Designing a minibinder for archaeal CGI-121

A phenylalanine, set on a helix beside a tyrosine and a leucine, is the most distinctive residue of this site on CGI-121, a kinase binding protein from Archaea. The binder is a 63-residue chain with three helices.

Target sequence: MTRKPEKNNENIAIIGFRNVKIENINTFLEQFRNKTKDVPIQFFDAQKVASSQHMYFAALNTLNAFKKKTNISKNMAVESLLYASAQRQIEKAVNMLGIKQNSSEVVALIIAKDTHEKDNYIRLVTKTIPGERDDNVVELTDKKVNTLKKLFKISDLEFEAKLKKQGLEKEALIDLILERMALLVTKS

Starting binder: EDKRYVKKMKRLSKKIKKAMSKNKSPKKIRKELKKLYKAFRKAVKAYYRATGLGEEYSFFRDD

Here is the predicted structure of the unmutated complex.
Amino acid sequence: MTRKPEKNNENIAIIGFRNVKIENINTFLEQFRNKTKDVPIQFFDAQKVASSQHMYFAALNTLNAFKKKTNISKNMAVESLLYASAQRQIEKAVNMLGIKQNSSEVVALIIAKDTHEKDNYIRLVTKTIPGERDDNVVELTDKKVNTLKKLFKISDLEFEAKLKKQGLEKEALIDLILERMALLVTKS
Amino acid sequence: EDKRYVKKMKRLSKKIKKAMSKNKSPKKIRKELKKLYKAFRKAVKAYYRATGLGEEYSFFRDD
Repeated sequence: MTRKPEKNNENIAIIGFRNVKIENINTFLEQFRNKTKDVPIQFFDAQKVASSQHMYFAALNTLNAFKKKTNISKNMAVESLLYASAQRQIEKAVNMLGIKQNSSEVVALIIAKDTHEKDNYIRLVTKTIPGERDDNVVELTDKKVNTLKKLFKISDLEFEAKLKKQGLEKEALIDLILERMALLVTKS
Repeated sequence: EDKRYVKKMKRLSKKIKKAMSKNKSPKKIRKELKKLYKAFRKAVKAYYRATGLGEEYSFFRDD
């Protein structure tokens, strides 16, 4: 919450929503499409998001991939989903972290080119999503830990090896997820 | 420069997988994994530093 890196978050927004009731996923997503340019908004099931760090590093890796022309996918929204899930296949990434009709808590990751665009997309998402703004859904809770360990295929042996001491379980989990994200570049 | 750290991350990742599959006690495997993950963390930090994300990575992952 108090840990935003001021230098690099100017054009990246990570916003959360609770009590979300999506009637039709395709109709909802269509509201964010534009025929003339890619819209840099990616939605995640908040129960599958490990922290603002998880989302932020997905965005940073996406920006670097596009800058270096090493992007796996055609647009930044999809690329951020690939990095956030540490998957090279879009279908797997969608199944892993994407929103579903029963997703009641949602995170939106916005990767804008400037602050004006960022603010416009925050307003669009806030106006359009059928739920209430709640950035706390981004945070790693005890209830998410086992789900995330299963999703990222983190064994008890790996987890114990990263755990510095009792009480730092969430830090170990986030660390392992960021490391898996970095490993994605080794699989080209 | 970042290609060196990508190669190091790949090598350490393979060693980590190999260590987890060894026919040894869980205690011995955990001891080996702790060493490998310590080295792996350093390689990941160096990779992010080389790609211009070092300051951001250090901010979130303070040792």

That phenylalanine is target F57, and the site extends across helices bearing target L157 to K162 and D175 to T186. All structures and outcomes here come from computation, with nothing measured in the laboratory. Each design is built on and compared with the working design, the best so far. Changes always refer to the binder.

1. Problem: What does F59→E do in helix 3? Solution: The change is predicted to be harmless. F59 lies against target R3, K4 and P5, whereas glutamate finds no lasting partner, so these contacts near the target's N-terminus appear dispensable. The starting binder remains the working design.

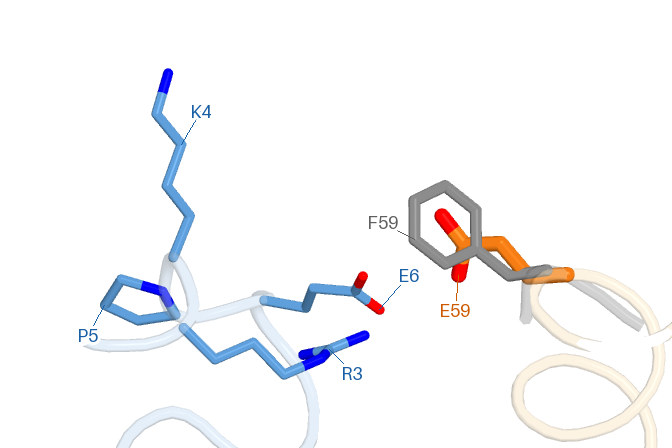
F59→E near target R3, K4 and P5, with the old side chain gray, the new one orange and target residues blue. Only one of the repeated predictions is pictured each time, with dashes for its possible hydrogen bonds; only those that persist from model to model count as bonds in the text.

2. Problem: How does M9→Y fare in helix 1? Solution: Predicted affinity falls sharply, and the change is dropped. M9 rests against target T186, but with tyrosine the binder cannot be placed reliably. A rigid ring may not fit where flexible methionine does, though no dependable contacts are available to confirm this.

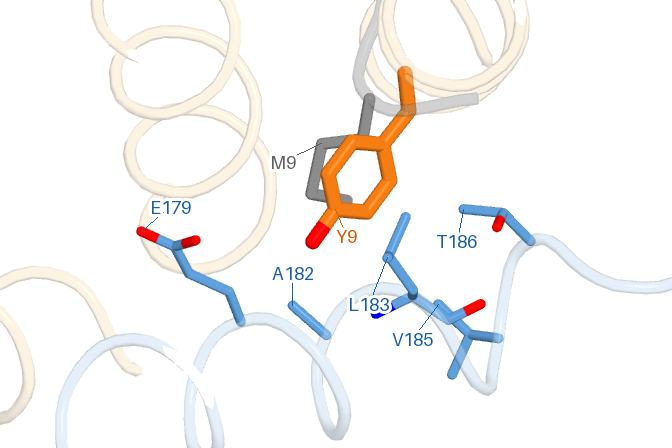
M9→Y with target A182, L183, V185 and T186.

3. Problem: What follows from R30→L in helix 2? Solution: Predicted affinity rises. Arginine touches target L157 and forms a salt bridge with target E160, while leucine sits against target E160 and A161. An exposed salt bridge competes with water, so compact nonpolar packing may be worth more here. R30→L enters the working design.

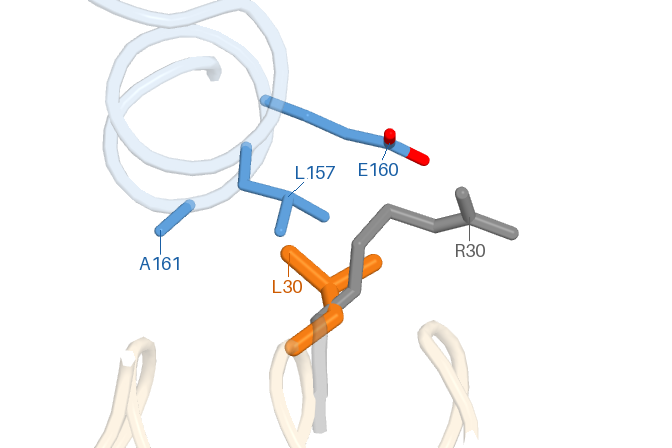
R30→L with target L157, E160 and A161.

4. Problem: How does L33→F + R41→Y perform in helix 2? Solution: The pair is strongly disfavored by the calculation and is discarded. L33 touches target L157, and phenylalanine extends to target E158 and A161 too. Tyrosine gives up the salt bridge from R41 to target D175 and only grazes that area. Crowding, lost charge pairing or both could be responsible.

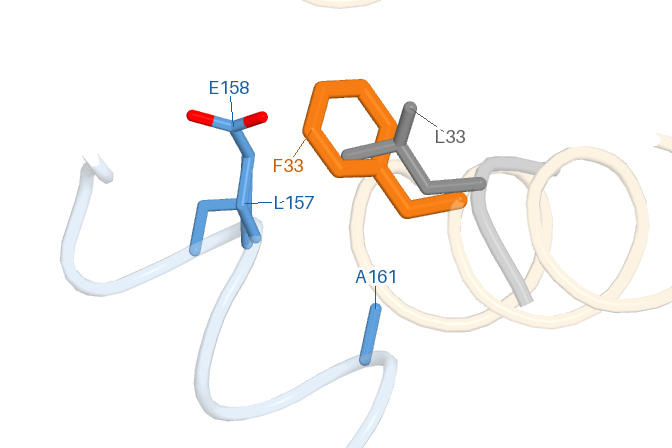
L33→F with target L157, E158 and A161.

5. Problem: What is the effect of Y37→F + R41→K in helix 2? Solution: The prediction is essentially level, so neither change is kept. Phenylalanine loses the hydrogen bond from Y37 to target E158, but retains packing with target E158, K162 and L176 and adds A161. Lysine preserves the salt bridge to target D175. Ring packing and positive charge seem sufficient at these positions.

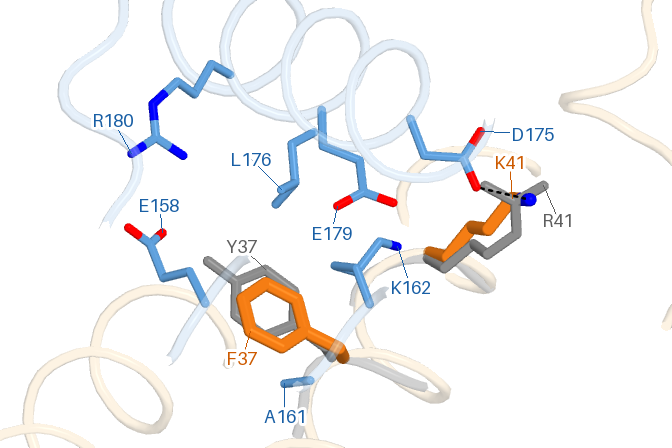
Y37→F + R41→K with target E158, K162, D175 and L176.

6. Problem: What happens with F40→L + Y57→F, in helices 2 and 3? Solution: Predicted affinity holds steady, and the working design stays as it is. Leucine covers target E179 and L183 just as F40 does, suggesting that a ring is unnecessary there. Binder residue 57 loses touch with target Q53 and Y56 but stays against target F57.

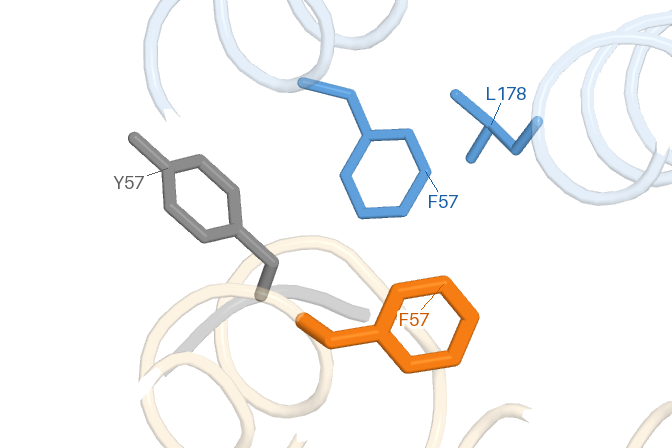
Y57→F with target F57 and L178, the old binder overlaid on the new pose.

7. Problem: How does L33→F + R41→M fare in helix 2? Solution: It comes out far behind in the prediction and is set aside. The binder shifts on the target: residue 33 moves from target L157 to E179, A182 and L183, and residue 41 leaves its salt bridge with target D175 for target F57 and L60. Binder Y48 also loses target A182. The new nonpolar contacts apparently cannot make up for the original arrangement.

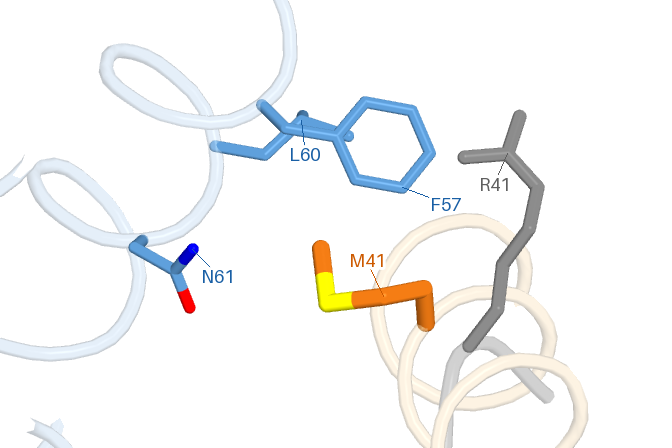
R41→M with target F57, L60 and N61, the old binder overlaid on the new pose.

8. Problem: What does F40→L + T51→N do in helix 2? Solution: This pair outperforms the working design in silico, and both changes are carried forward. L40 keeps target L183 but loses E179. T51 rests against target N64, while asparagine keeps that contact and hydrogen-bonds to target N64 and K68. The amide is a plausible source of the gain, since F40→L appears in the neutral design 6, but T51→N is not tested alone.

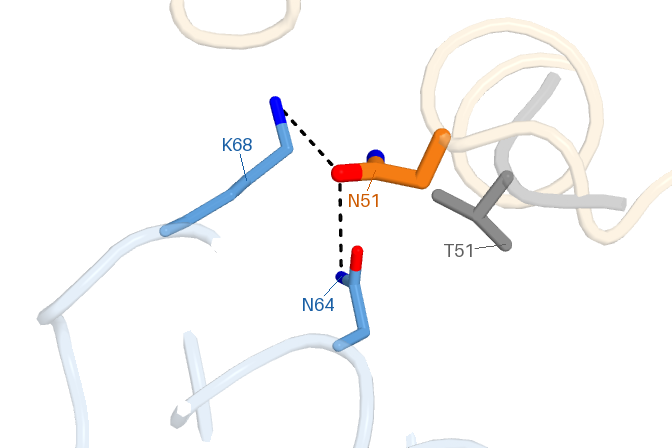
T51→N with target N64 and K68.

9. Problem: What comes of K10→R in helix 1? Solution: The calculation shows no real preference, and K10 stays. Both side chains lie against target T186, and arginine adds a hydrogen bond to its backbone. Near the end of the target chain, that bond may be too exposed to add much.

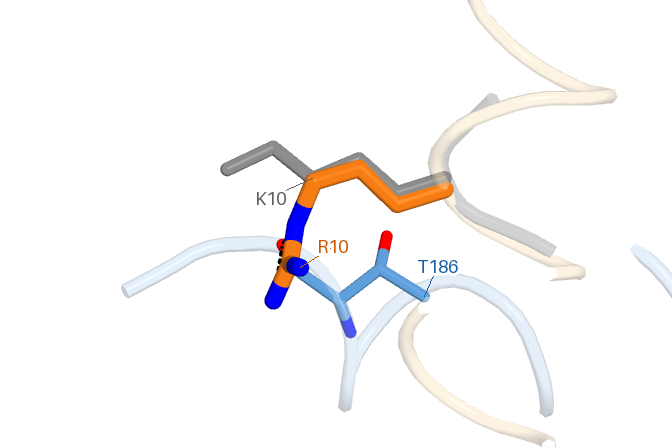
K10→R with target T186.

10. Problem: How does I16→D + L33→M perform, in helices 1 and 2? Solution: Predicted affinity drops steeply, and both changes are discarded. I16 only brushes target E158, and aspartate puts a negative charge beside that acid. Methionine keeps the contact of L33 with target L157 and also reaches target E158. Charge repulsion is a likely cost, as is losing a nonpolar residue from the helix, but the methionine may contribute too.

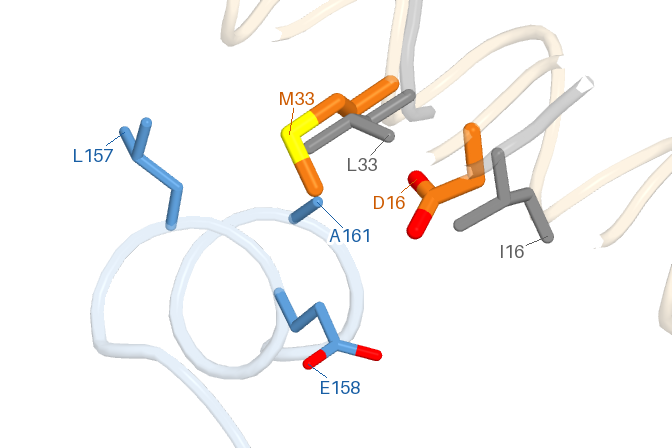
I16→D + L33→M with target L157, E158 and A161.

11. Problem: What follows from V6→I + Y37→H, in helices 1 and 2? Solution: Together they are predicted to be harmless, and neither is adopted. Isoleucine meets target V185 and T186 as valine does. Histidine keeps the hydrogen bond to target E158 and adds one to target E179, but loses the packing with target L176. The polar gain may offset the nonpolar loss.

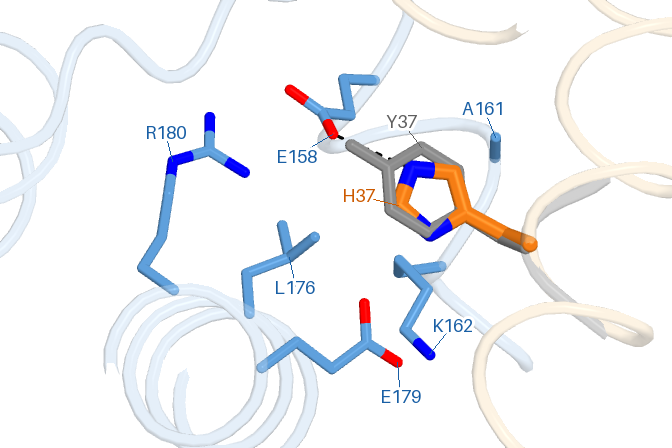
Y37→H with target E158, K162, L176 and E179.

12. Problem: What happens with L33→F + Y57→L, in helices 2 and 3? Solution: The design underperforms by a wide margin in silico and is dropped. Phenylalanine adds target E158 to the contact with target L157, while leucine loses the hold of binder Y57 on target F57. The salt bridge from R41 to target D175 survives, so its loss cannot explain every setback involving L33→F. Suspicion falls on position 33, although the missing ring at 57 may also matter.

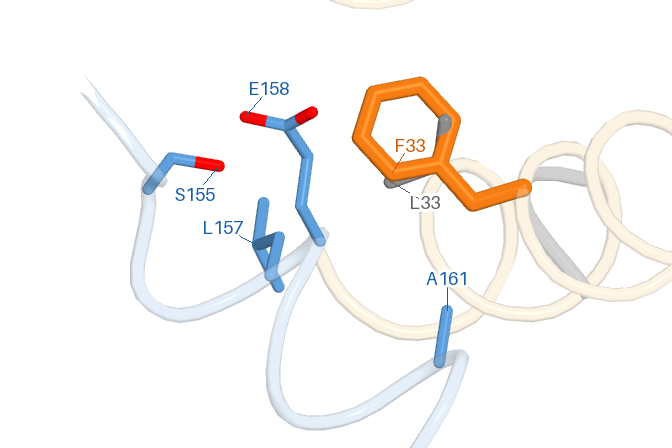
L33→F with target S155, L157, E158 and A161.

13. Problem: What is the effect of Y37→F + R61→M, in helix 2 and the final loop? Solution: Predicted affinity is about the same, so the working design stands. Phenylalanine again loses the hydrogen bond to target E158 while keeping its packing. Methionine still touches target D175, but gives up the salt bridges from R61 to target D175 and E179. It also removes a positive charge near target K162, which may compensate.

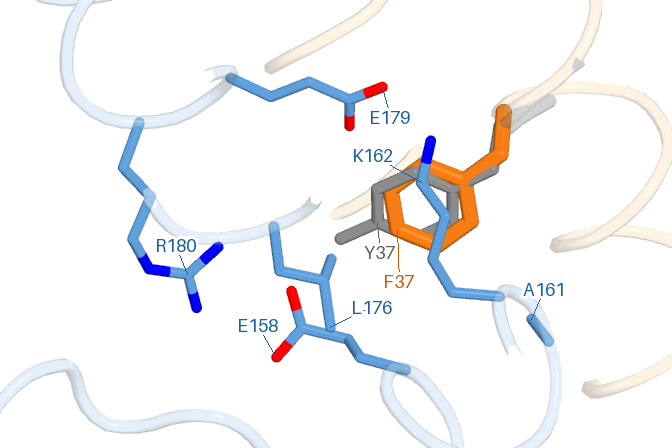
Y37→F with target E158, A161, K162 and L176.

14. Problem: What does Y57→F do on its own in helix 3? Solution: The change is neutral in the prediction and is not kept. Either ring lies against target F57, so the tyrosine hydroxyl appears to contribute little.

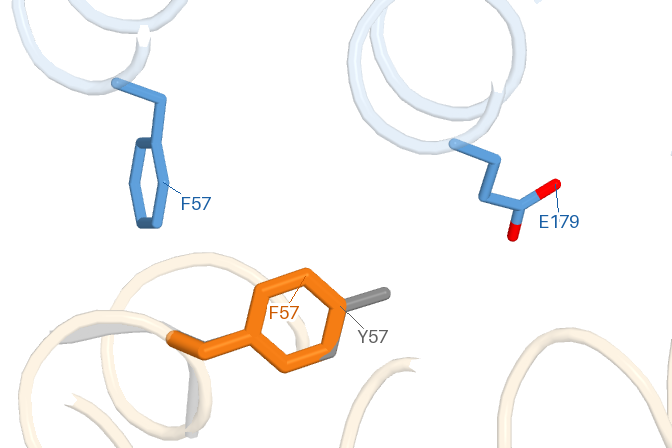
Y57→F with target F57 and E179.

15. Problem: How does V6→I + F59→E fare, in helices 1 and 3? Solution: The pair comes out even in the prediction, and neither change is retained. Isoleucine reproduces the contacts of valine with target V185 and T186. In this working design F59 already lacks a stable target partner, and glutamate finds none either.

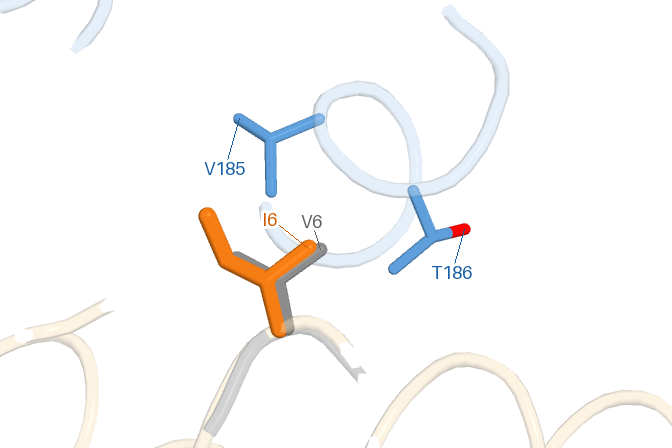
V6→I with target V185 and T186.

16. Problem: What comes of V44→W in helix 2? Solution: The change is predicted to be harmful, and V44 stays. Valine sits against target A182, while tryptophan also reaches target F57 and E179. Binder I29 meanwhile loses target L157, which suggests that the bulky ring nudges the helix out of place.

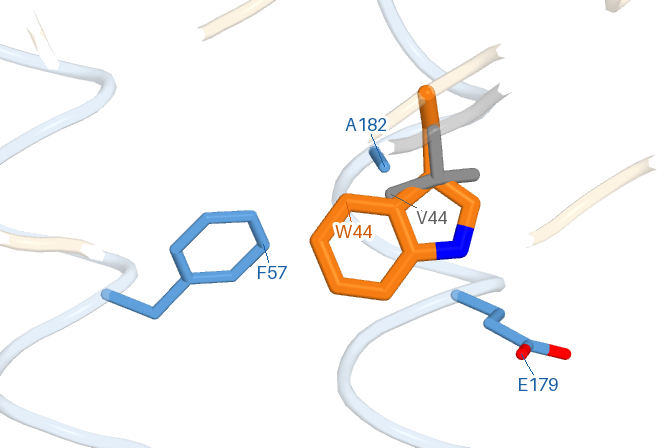
V44→W with target F57, E179 and A182.

The best design overall is design 8, carrying R30→L + F40→L + T51→N. It comes out far ahead of the starting binder in the prediction, with a confidently modelled interface.

Final binder: EDKRYVKKMKRLSKKIKKAMSKNKSPKKILKELKKLYKALRKAVKAYYRANGLGEEYSFFRDD

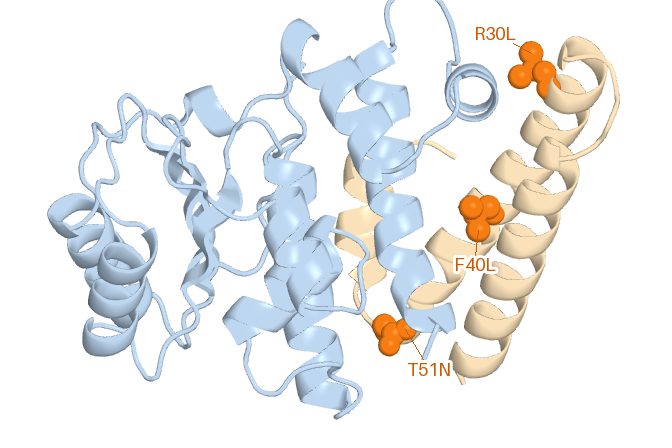
The final complex, with the target pale blue, the binder pale orange and the side chains changed from the start as orange spheres.

What does this target want from a binder? The predictions favor an interface carried by helix 2, with modestly sized nonpolar side chains: leucine at 30 against target E160 and A161, leucine at 33 against target L157, leucine or phenylalanine at 40 against target L183, and valine at 44 against target A182. Position 37 suits a ring beside target E158, whether tyrosine, phenylalanine or histidine. A positive residue at 41 pairs with target D175, and asparagine at 51 offers hydrogen bonds to target N64 and K68.

Around target F57, the modelled interface uses binder Y48 and F60, both left unchanged throughout, and either tyrosine or phenylalanine at 57. Helix 1 covers target V185 and T186, with valine or isoleucine at 6, methionine at 9 and lysine or arginine at 10. Positions 59 and 61 appear tolerant.

The predictions argue against large rings at 9 and 44. They also counsel against replacing L33, putting an acid at 16, removing the charge at 41 or removing the ring at 57, although each of these is seen only alongside another change.